The target was a WYL domain-containing protein from Enterobacteriaceae.

Target sequence: MQRKQALVVDYRSMTNEPAIRTLYPTAFAHDGHRWHVRAYCFKSKMFKDFVLGRFFKIVEFVSPPTSIPQDVDWNTFIDVVIGPNPNYDMNKRLSIEHDYQMVKGEAKIHIRKAQLYYLNRRLNLDINSDGSIDDKQQIIMLRIDESKTY

Starting minibinder sequence: DYDDFDDLDELLDKLYRALLKFIKSDDDDDVFEVLRNLLKGNGPEKTEKIEEKMNEAIIEALLSGVSAKKIEKSMDKFMKKFLKELKKEKKKR

Co-folded model of the target and the binder:
Amino acid sequence: MQRKQALVVDYRSMTNEPAIRTLYPTAFAHDGHRWHVRAYCFKSKMFKDFVLGRFFKIVEFVSPPTSIPQDVDWNTFIDVVIGPNPNYDMNKRLSIEHDYQMVKGEAKIHIRKAQLYYLNRRLNLDINSDGSIDDKQQIIMLRIDESKTY
Amino acid sequence: DYDDFDDLDELLDKLYRALLKFIKSDDDDDVFEVLRNLLKGNGPEKTEKIEEKMNEAIIEALLSGVSAKKIEKSMDKFMKKFLKELKKEKKKR
């Protein structure tokens, strides 16, 4: 469904000067801590994620853009394949497999590509830069399978 | 597997209206009852369709001038209940 309006918002970024943004919102997502607005940014001419709580004030409503690019990352689905920390002993690995309902040591999490950052933050799937895996990390990302259909 | 498309579409429309009313006015009389009714039964497609209605309601609230702080508060409460009800329905399977 195409939205009939865009909004002008006073957006307060931690890393940027407060700035007026003209945004065409298309979706919302929660990253485990905060709500994010997926929106086409008129200035940048691209889709970006904005923290909803940083919308200090909605200044006005304006006409939607006449055309926008496809939001490729939002419309691309991926399967994030996870498995237990391989450094865990057999009992721990079996418990993790049970907790995540894994089959043959794997579980698939079907998400939009744009949501990968939120998933990684929620599940703590990153490994150390030297390739080591923290003992507290229960699961790791084994691979990402991209899907070109729905 | 739930095959009554008219009932599902009606419940989803009720969810949208109830959620939008909840966001706009803190009136939660209907929203959680409709949510519970939607989550009864089966099908991963229900969760996706609920999410679509959530997005529609949030965007409409934002475009209607509801403050971001108010939307956050309402949606945090809704999501907490949604996840609780999802856990209940998964245990029944």
């Amino acid at each position: 469904m195409q939205r009939k309006q865009a909004l002008v918002v006073d957006y307060r970024s931690m890393t940027n000067e407060p700035a007026i943004r003209t945004l065409y919102p298309t979706a919302f997502a929660h990253d485990g801590h905060r709500w994010h607005v997926r929106a086409y940014c008129f200035k940048s001419k691209m889709f970006k994620d904005f923290v909803l709580g940083r919308f200090f004030k909605i200044v006005e409503f304006v006409s939607p853009p006449t055309s926008i690019p496809q939001d490729v990352d939002w419309n691309t689905f991926i399967d994030v394949v996870i498995g237990p920390n391989p450094n865990y002993d057999m009992n721990k690995r079996l418990s993790i497999e049970h907790d995540y309902q894994m089959v043959k040591g794997e579980a698939k999490i079907h998400i939009r590509k744009a949501q990968l950052y939120y998933l990684n933050r929620r599940l703590n799937l990153d490994i150390n830069s030297d390739g080591s895996i923290d003992d507290k990390q229960q699961i790791i990302m084994l691979r990402i399978d991209e899907s070109k259909t729905y | 597997d739930y095959d009554d498309f008219d009932d599902l579409d009606e419940l989803l429309d009720k969810l949208y209206r109830a959620l939008l009313k909840f966001i706009k006015s803190d009136d939660d009389d209907d929203v959680f009852e409709v949510l519970r009714n939607l989550l009864k039964g089966n099908g991963p497609e229900k969760t996706e369709k609920i999410e679509e209605k959530m997005n529609e309601a949030i965007i409409e609230a934002l475009l209607s001038g509801v403050s971001a702080k108010k939307i956050e508060k309402s949606m945090d409460k809704f999501m907490k209940k949604f996840l609780k009800e999802l856990k209940k329905e998964k245990k029944k399977r």

All structures were computed rather than measured, so every effect on binding is a prediction.

## Mutant 1

With I58D+I59Y+V66F in place, the binder was predicted to bind far worse. Its I58 had rested against target F28 and W35, I59 against target P25, T26 and F28, and V66 had grazed target I58. The mutant could not be placed reliably. A charge beside two aromatic rings was a plausible cause, though not an isolated one. The starting design remained the incumbent.

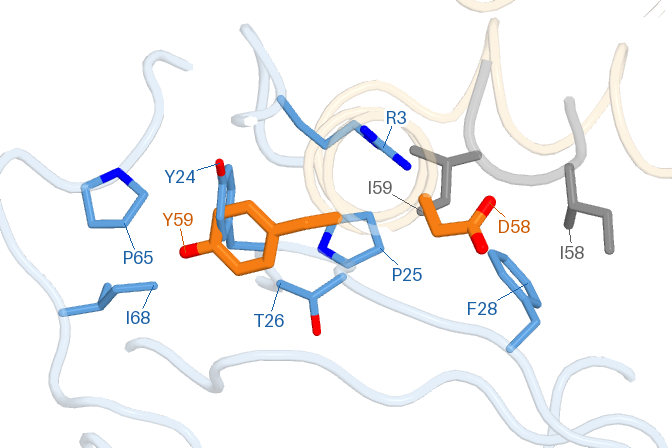
Binder I59Y and I58D, laid onto the earlier pose near target P25, T26 and F28, with old side chains gray, new ones orange and target residues blue. Only one of the repeated predictions is pictured each time, with dashes for its possible hydrogen bonds; only those that persist from model to model count as bonds in the text.

## Mutant 2

M54I+N55W made for a worse predicted binder and was discarded. On binder helix 3, M54 had touched target W35, and N55 had hydrogen-bonded to the backbone of target F28. No dependable pose emerged, but a bulky tryptophan may have been unable to replace that close polar contact.

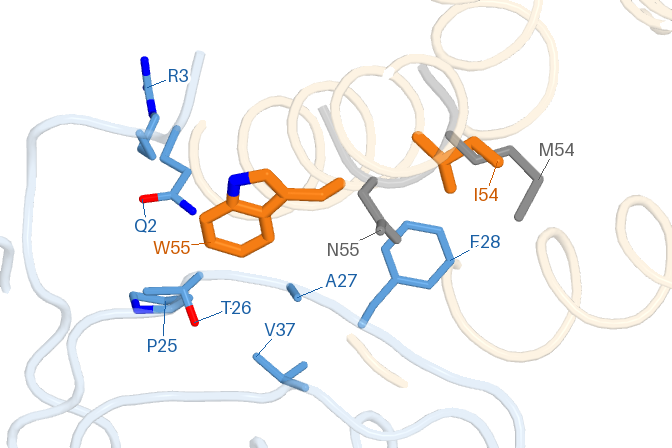
Binder N55W and M54I near target T26, A27 and F28.

## Mutant 3

Following V66F+E72H, the binder was expected to hold the target less tightly, and the incumbent stayed. Binder E72, on helix 4, had lain against target L52 and hydrogen-bonded to the backbone of target G53. The mutant's placement was uncertain, so either loss of that bond or the larger loop residue at 66 could have been responsible.

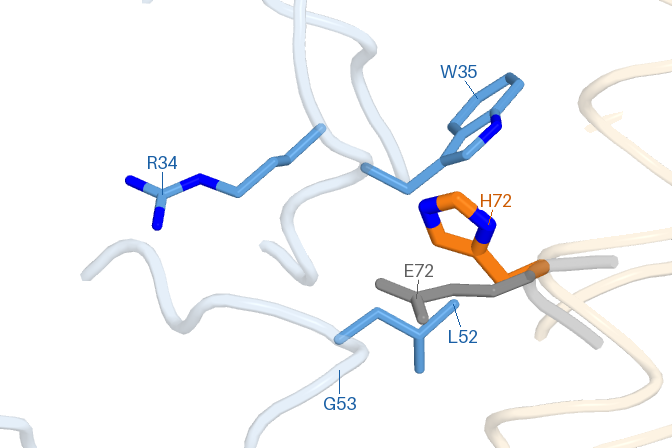
Binder E72H near target L52 and G53.

## Mutant 4

In the models, M54F+D76N looked like an even trade, and it was not kept. Binder F54 met target W35 as methionine had, while N76 retained aspartate's hydrogen bond to the same tryptophan. Both aspartate and asparagine can accept a bond from an indole NH, which suggested that the negative charge was dispensable.

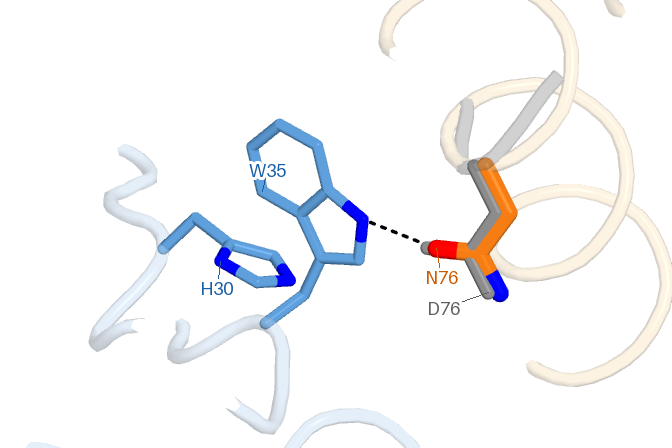
Binder D76N beside target H30 and W35.

## Mutant 5

Introducing E52D+L63Y gave tighter predicted binding and a new incumbent. On binder helix 3, L63 had contacted target Q5 and F61. Tyrosine kept both, reached target R3, L7 and P25, and hydrogen-bonded to the Q5 backbone. Binder L62 also gained target F28. Binder D52 only brushed target R112, where E52 had lacked a steady partner, so tyrosine's broad ring and polar tip seemed the likelier source of the gain.

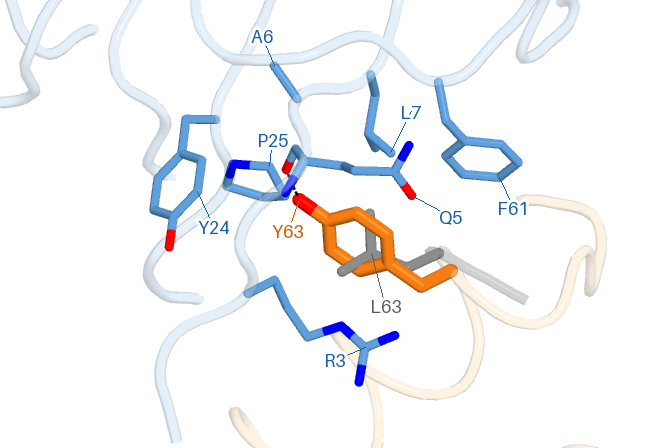
Binder L63Y among target R3, Q5, L7, P25 and F61.

## Mutant 6

When the binder took on E48R+M75Q, its predicted engagement was roughly preserved, and neither mutation was retained. At binder position 48, arginine kept glutamate's contact with target F77 but lost Y150. Binder Q75 still lay against target W35, although M54 no longer did. Neither position appeared to require its original side chain.

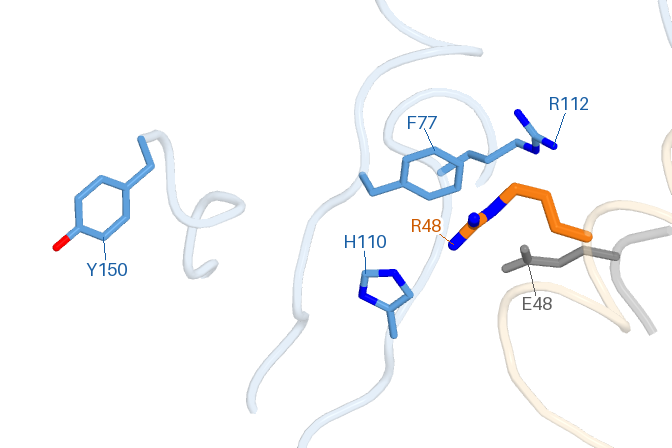
Binder E48R near target F77 and Y150.

## Mutant 7

Carrying Y16F+D76E, the binder was predicted to bind worse, and the pair was dropped. Position 16, on binder helix 1, lost only a faint touch on target M1. Binder E76, one methylene longer than aspartate, hydrogen-bonded to target H30 instead of W35. That change of partner was the more plausible cost.

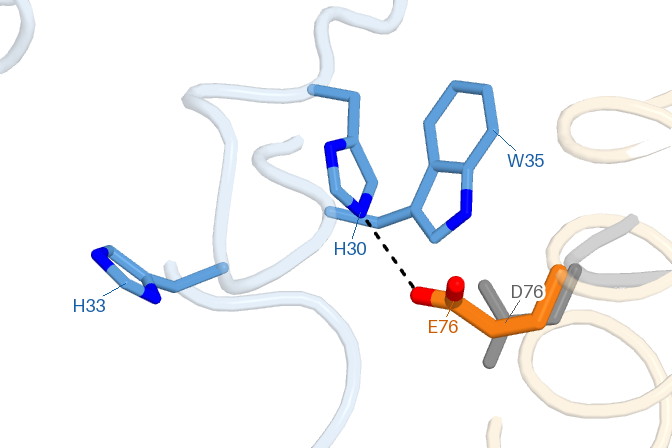
Binder D76E beside target H30 and W35.

## Mutant 8

M75Y+D76M made for a far worse binder in the models and was rejected. Both new side chains touched target W35, but methionine could not reproduce the hydrogen bond from D76. Binder M54, N55 and L62 also lost contact with target W35, A27 and F28, respectively. Extra bulk on helix 4 may have unseated helix 3.

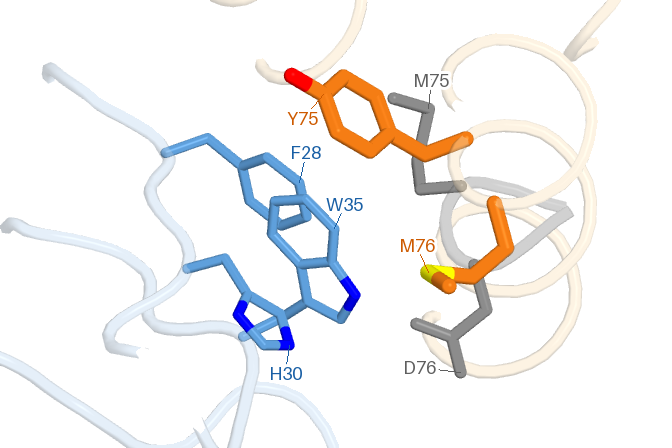
Binder M75Y and D76M near target F28, H30 and W35.

## Mutant 9

After I58M, the binder was expected to bind more tightly, and it became the incumbent. In the preceding incumbent, binder I58 had contacted only target F28, whereas methionine reached both F28 and W35. This single mutation earned the credit, probably because a longer, flexible, nonpolar chain could span the two rings.

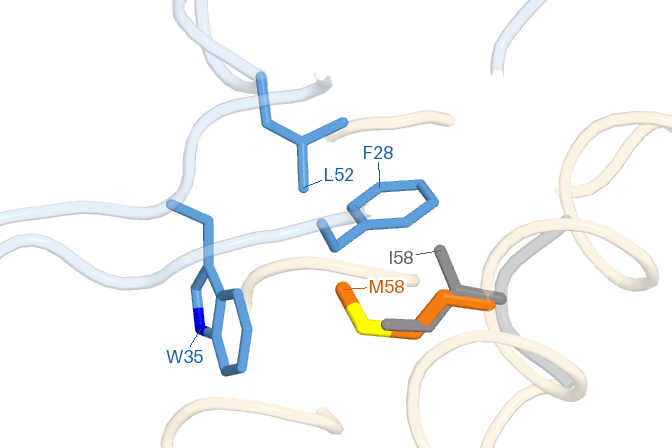
Binder I58M near target F28, W35 and L52.

## Mutant 10

Checked computationally, E48I+M75A looked like an upgrade, and both mutations were carried forward. The incumbent's E48 had merely grazed target H110, but isoleucine settled against target F77 and Y150, aromatic surfaces suited to a hydrocarbon side chain. Binder A75 kept contact with target W35 despite its small size. Binder E45 gained target Y150, while A68 lost target F55. The two mutations' contributions were not separated.

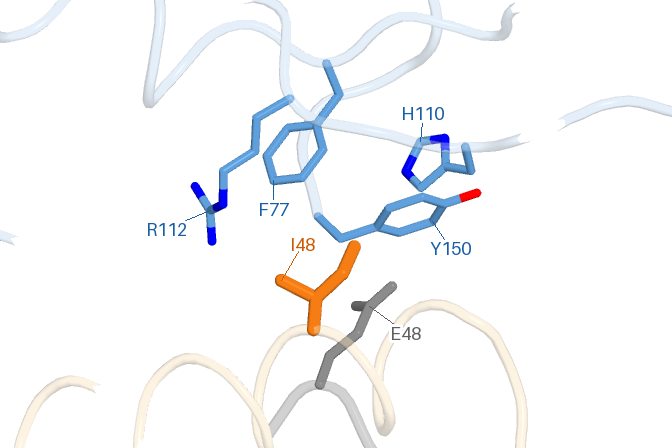
Binder E48I near target F77, H110 and Y150.

## Mutant 11

Introducing N55S+I59L+F82L left predicted binding about steady and the incumbent in place. Binder S55 preserved the bond to the target F28 backbone but lost A27. Binder L59 added target P25 to T26 and F28, and position 82 had no lasting target contact in either form. Contacts around target L52 and F55 were reshuffled without evident benefit.

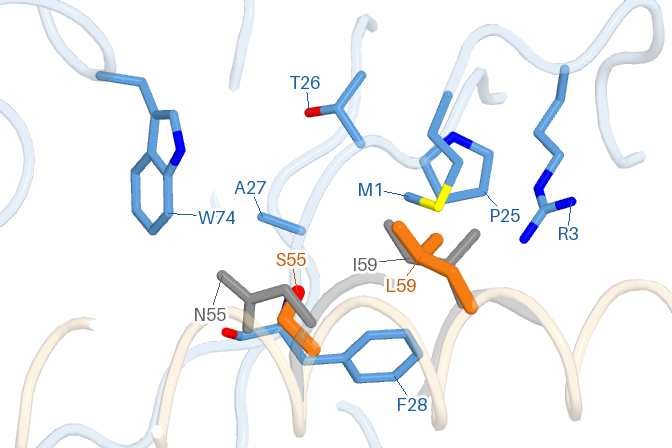
Binder I59L and N55S along target P25, T26, A27 and F28.

## Mutant 12

With N55S alone, modeled engagement was essentially preserved, and the incumbent was again retained. Like asparagine, serine touched target A27 and hydrogen-bonded to the target F28 backbone. Binder E72 replaced I71 against target L52, and binder L62 lost target F55. A smaller polar side chain apparently sufficed at 55.

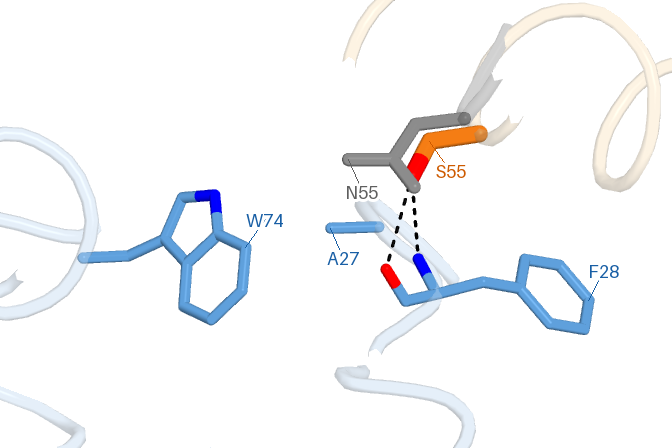
Binder N55S beside target A27 and F28.

## Mutant 13

With I48K+A68M+D76K in place, predicted binding was worse, and the mutant was set aside. Binder K48 lost target Y150 and scarcely reached F77, while K76 gave up the hydrogen bond to target W35. Binder position 68 exchanged target L52 for F28 and F55, and the salt bridge from binder E60 to target R3 disappeared. Either lysine could have contributed, since each replaced a chemically well-matched contact.

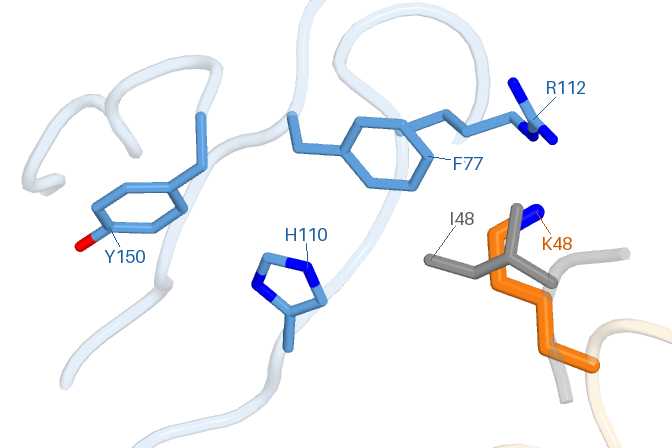
Binder I48K near target F77, R112 and Y150.

## Mutant 14

E51M+N55S+M79Y made for a better predicted binder, which became the incumbent. Binder E51 had lacked a steady partner, but methionine reached target W35. Binder Y79 kept target W35 and added H30, and S55 maintained the backbone bond to target F28. Binder I48 and I59 widened their contacts, while A68 and I71 left target L52. Because N55S alone had been neutral, fuller packing around W35 was the likelier explanation.

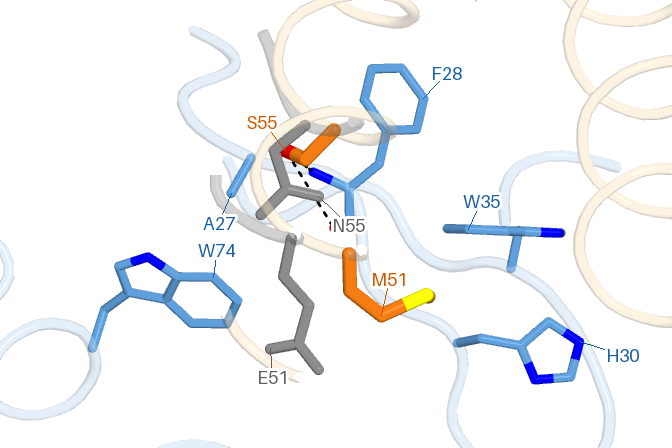
Binder N55S and E51M near target F28, H30 and W35.

## Mutant 15

Following I59L, the binder was expected to bind more tightly, and the mutation was kept. Leucine retained target P25, T26 and F28 but lost A27, and binder L62 lost target P25 and F28. Farther along the helix, binder I48 and K49 gained packing against target Y150, and D52 hydrogen-bonded to it. The local contacts did not explain the gain, though leucine may have let the helix settle differently. Since mutant 11 had included I59L without improving, the benefit probably depended on the surrounding sequence.

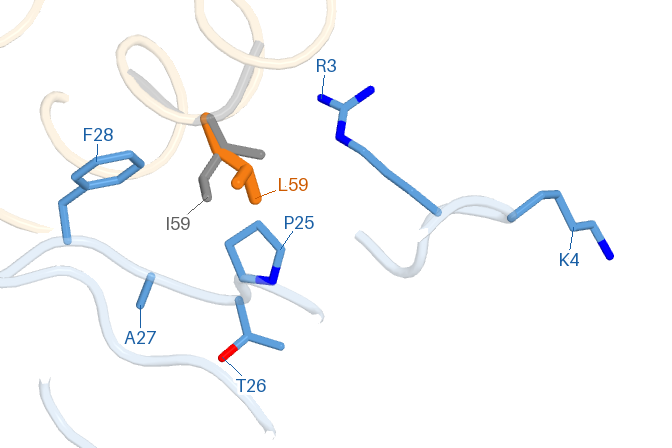
Binder I59L beside target P25, T26, A27 and F28.

## What the predictions favored

Mutant 15 was the best design overall, with a confidently modeled interface and far better predicted binding than the start. It carried E48I+E51M+E52D+N55S+I58M+I59L+L63Y+M75A+M79Y.

Final sequence: DYDDFDDLDELLDKLYRALLKFIKSDDDDDVFEVLRNLLKGNGPEKTIKIMDKMSEAMLEALYSGVSAKKIEKSADKFYKKFLKELKKEKKKR

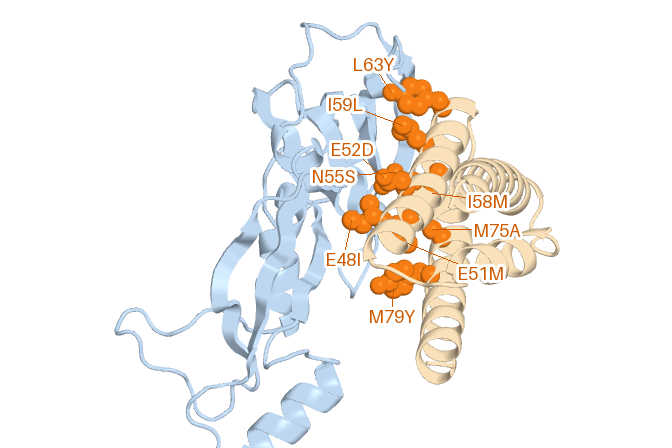
The final complex, with the target pale blue, the binder pale orange and side chains changed from the start as orange spheres.

The predictions favored surrounding target W35 with nonpolar and aromatic side chains, here binder M51, M54, M58, A75 and Y79, with M58 also reaching target F28. They favored a short hydrogen-bond acceptor, aspartate or asparagine, at binder 76, and serine or asparagine at 55 for the target F28 backbone.

Toward one end of helix 3, the preferred binder placed L59, L62 and Y63 over the target surface formed by L7, P25, I58 and F61, with binder E60 pairing with target R3. Toward the other, it set nonpolar I48 against target F77 and Y150, and acidic D52 against target R112.

The changes to avoid, all inferred from combined mutations, were a charge at binder 58, large aromatics at 55, 59, 66 or 75, lysine in place of I48, histidine at 72, and any residue at 76 that surrendered the hydrogen bond to target W35.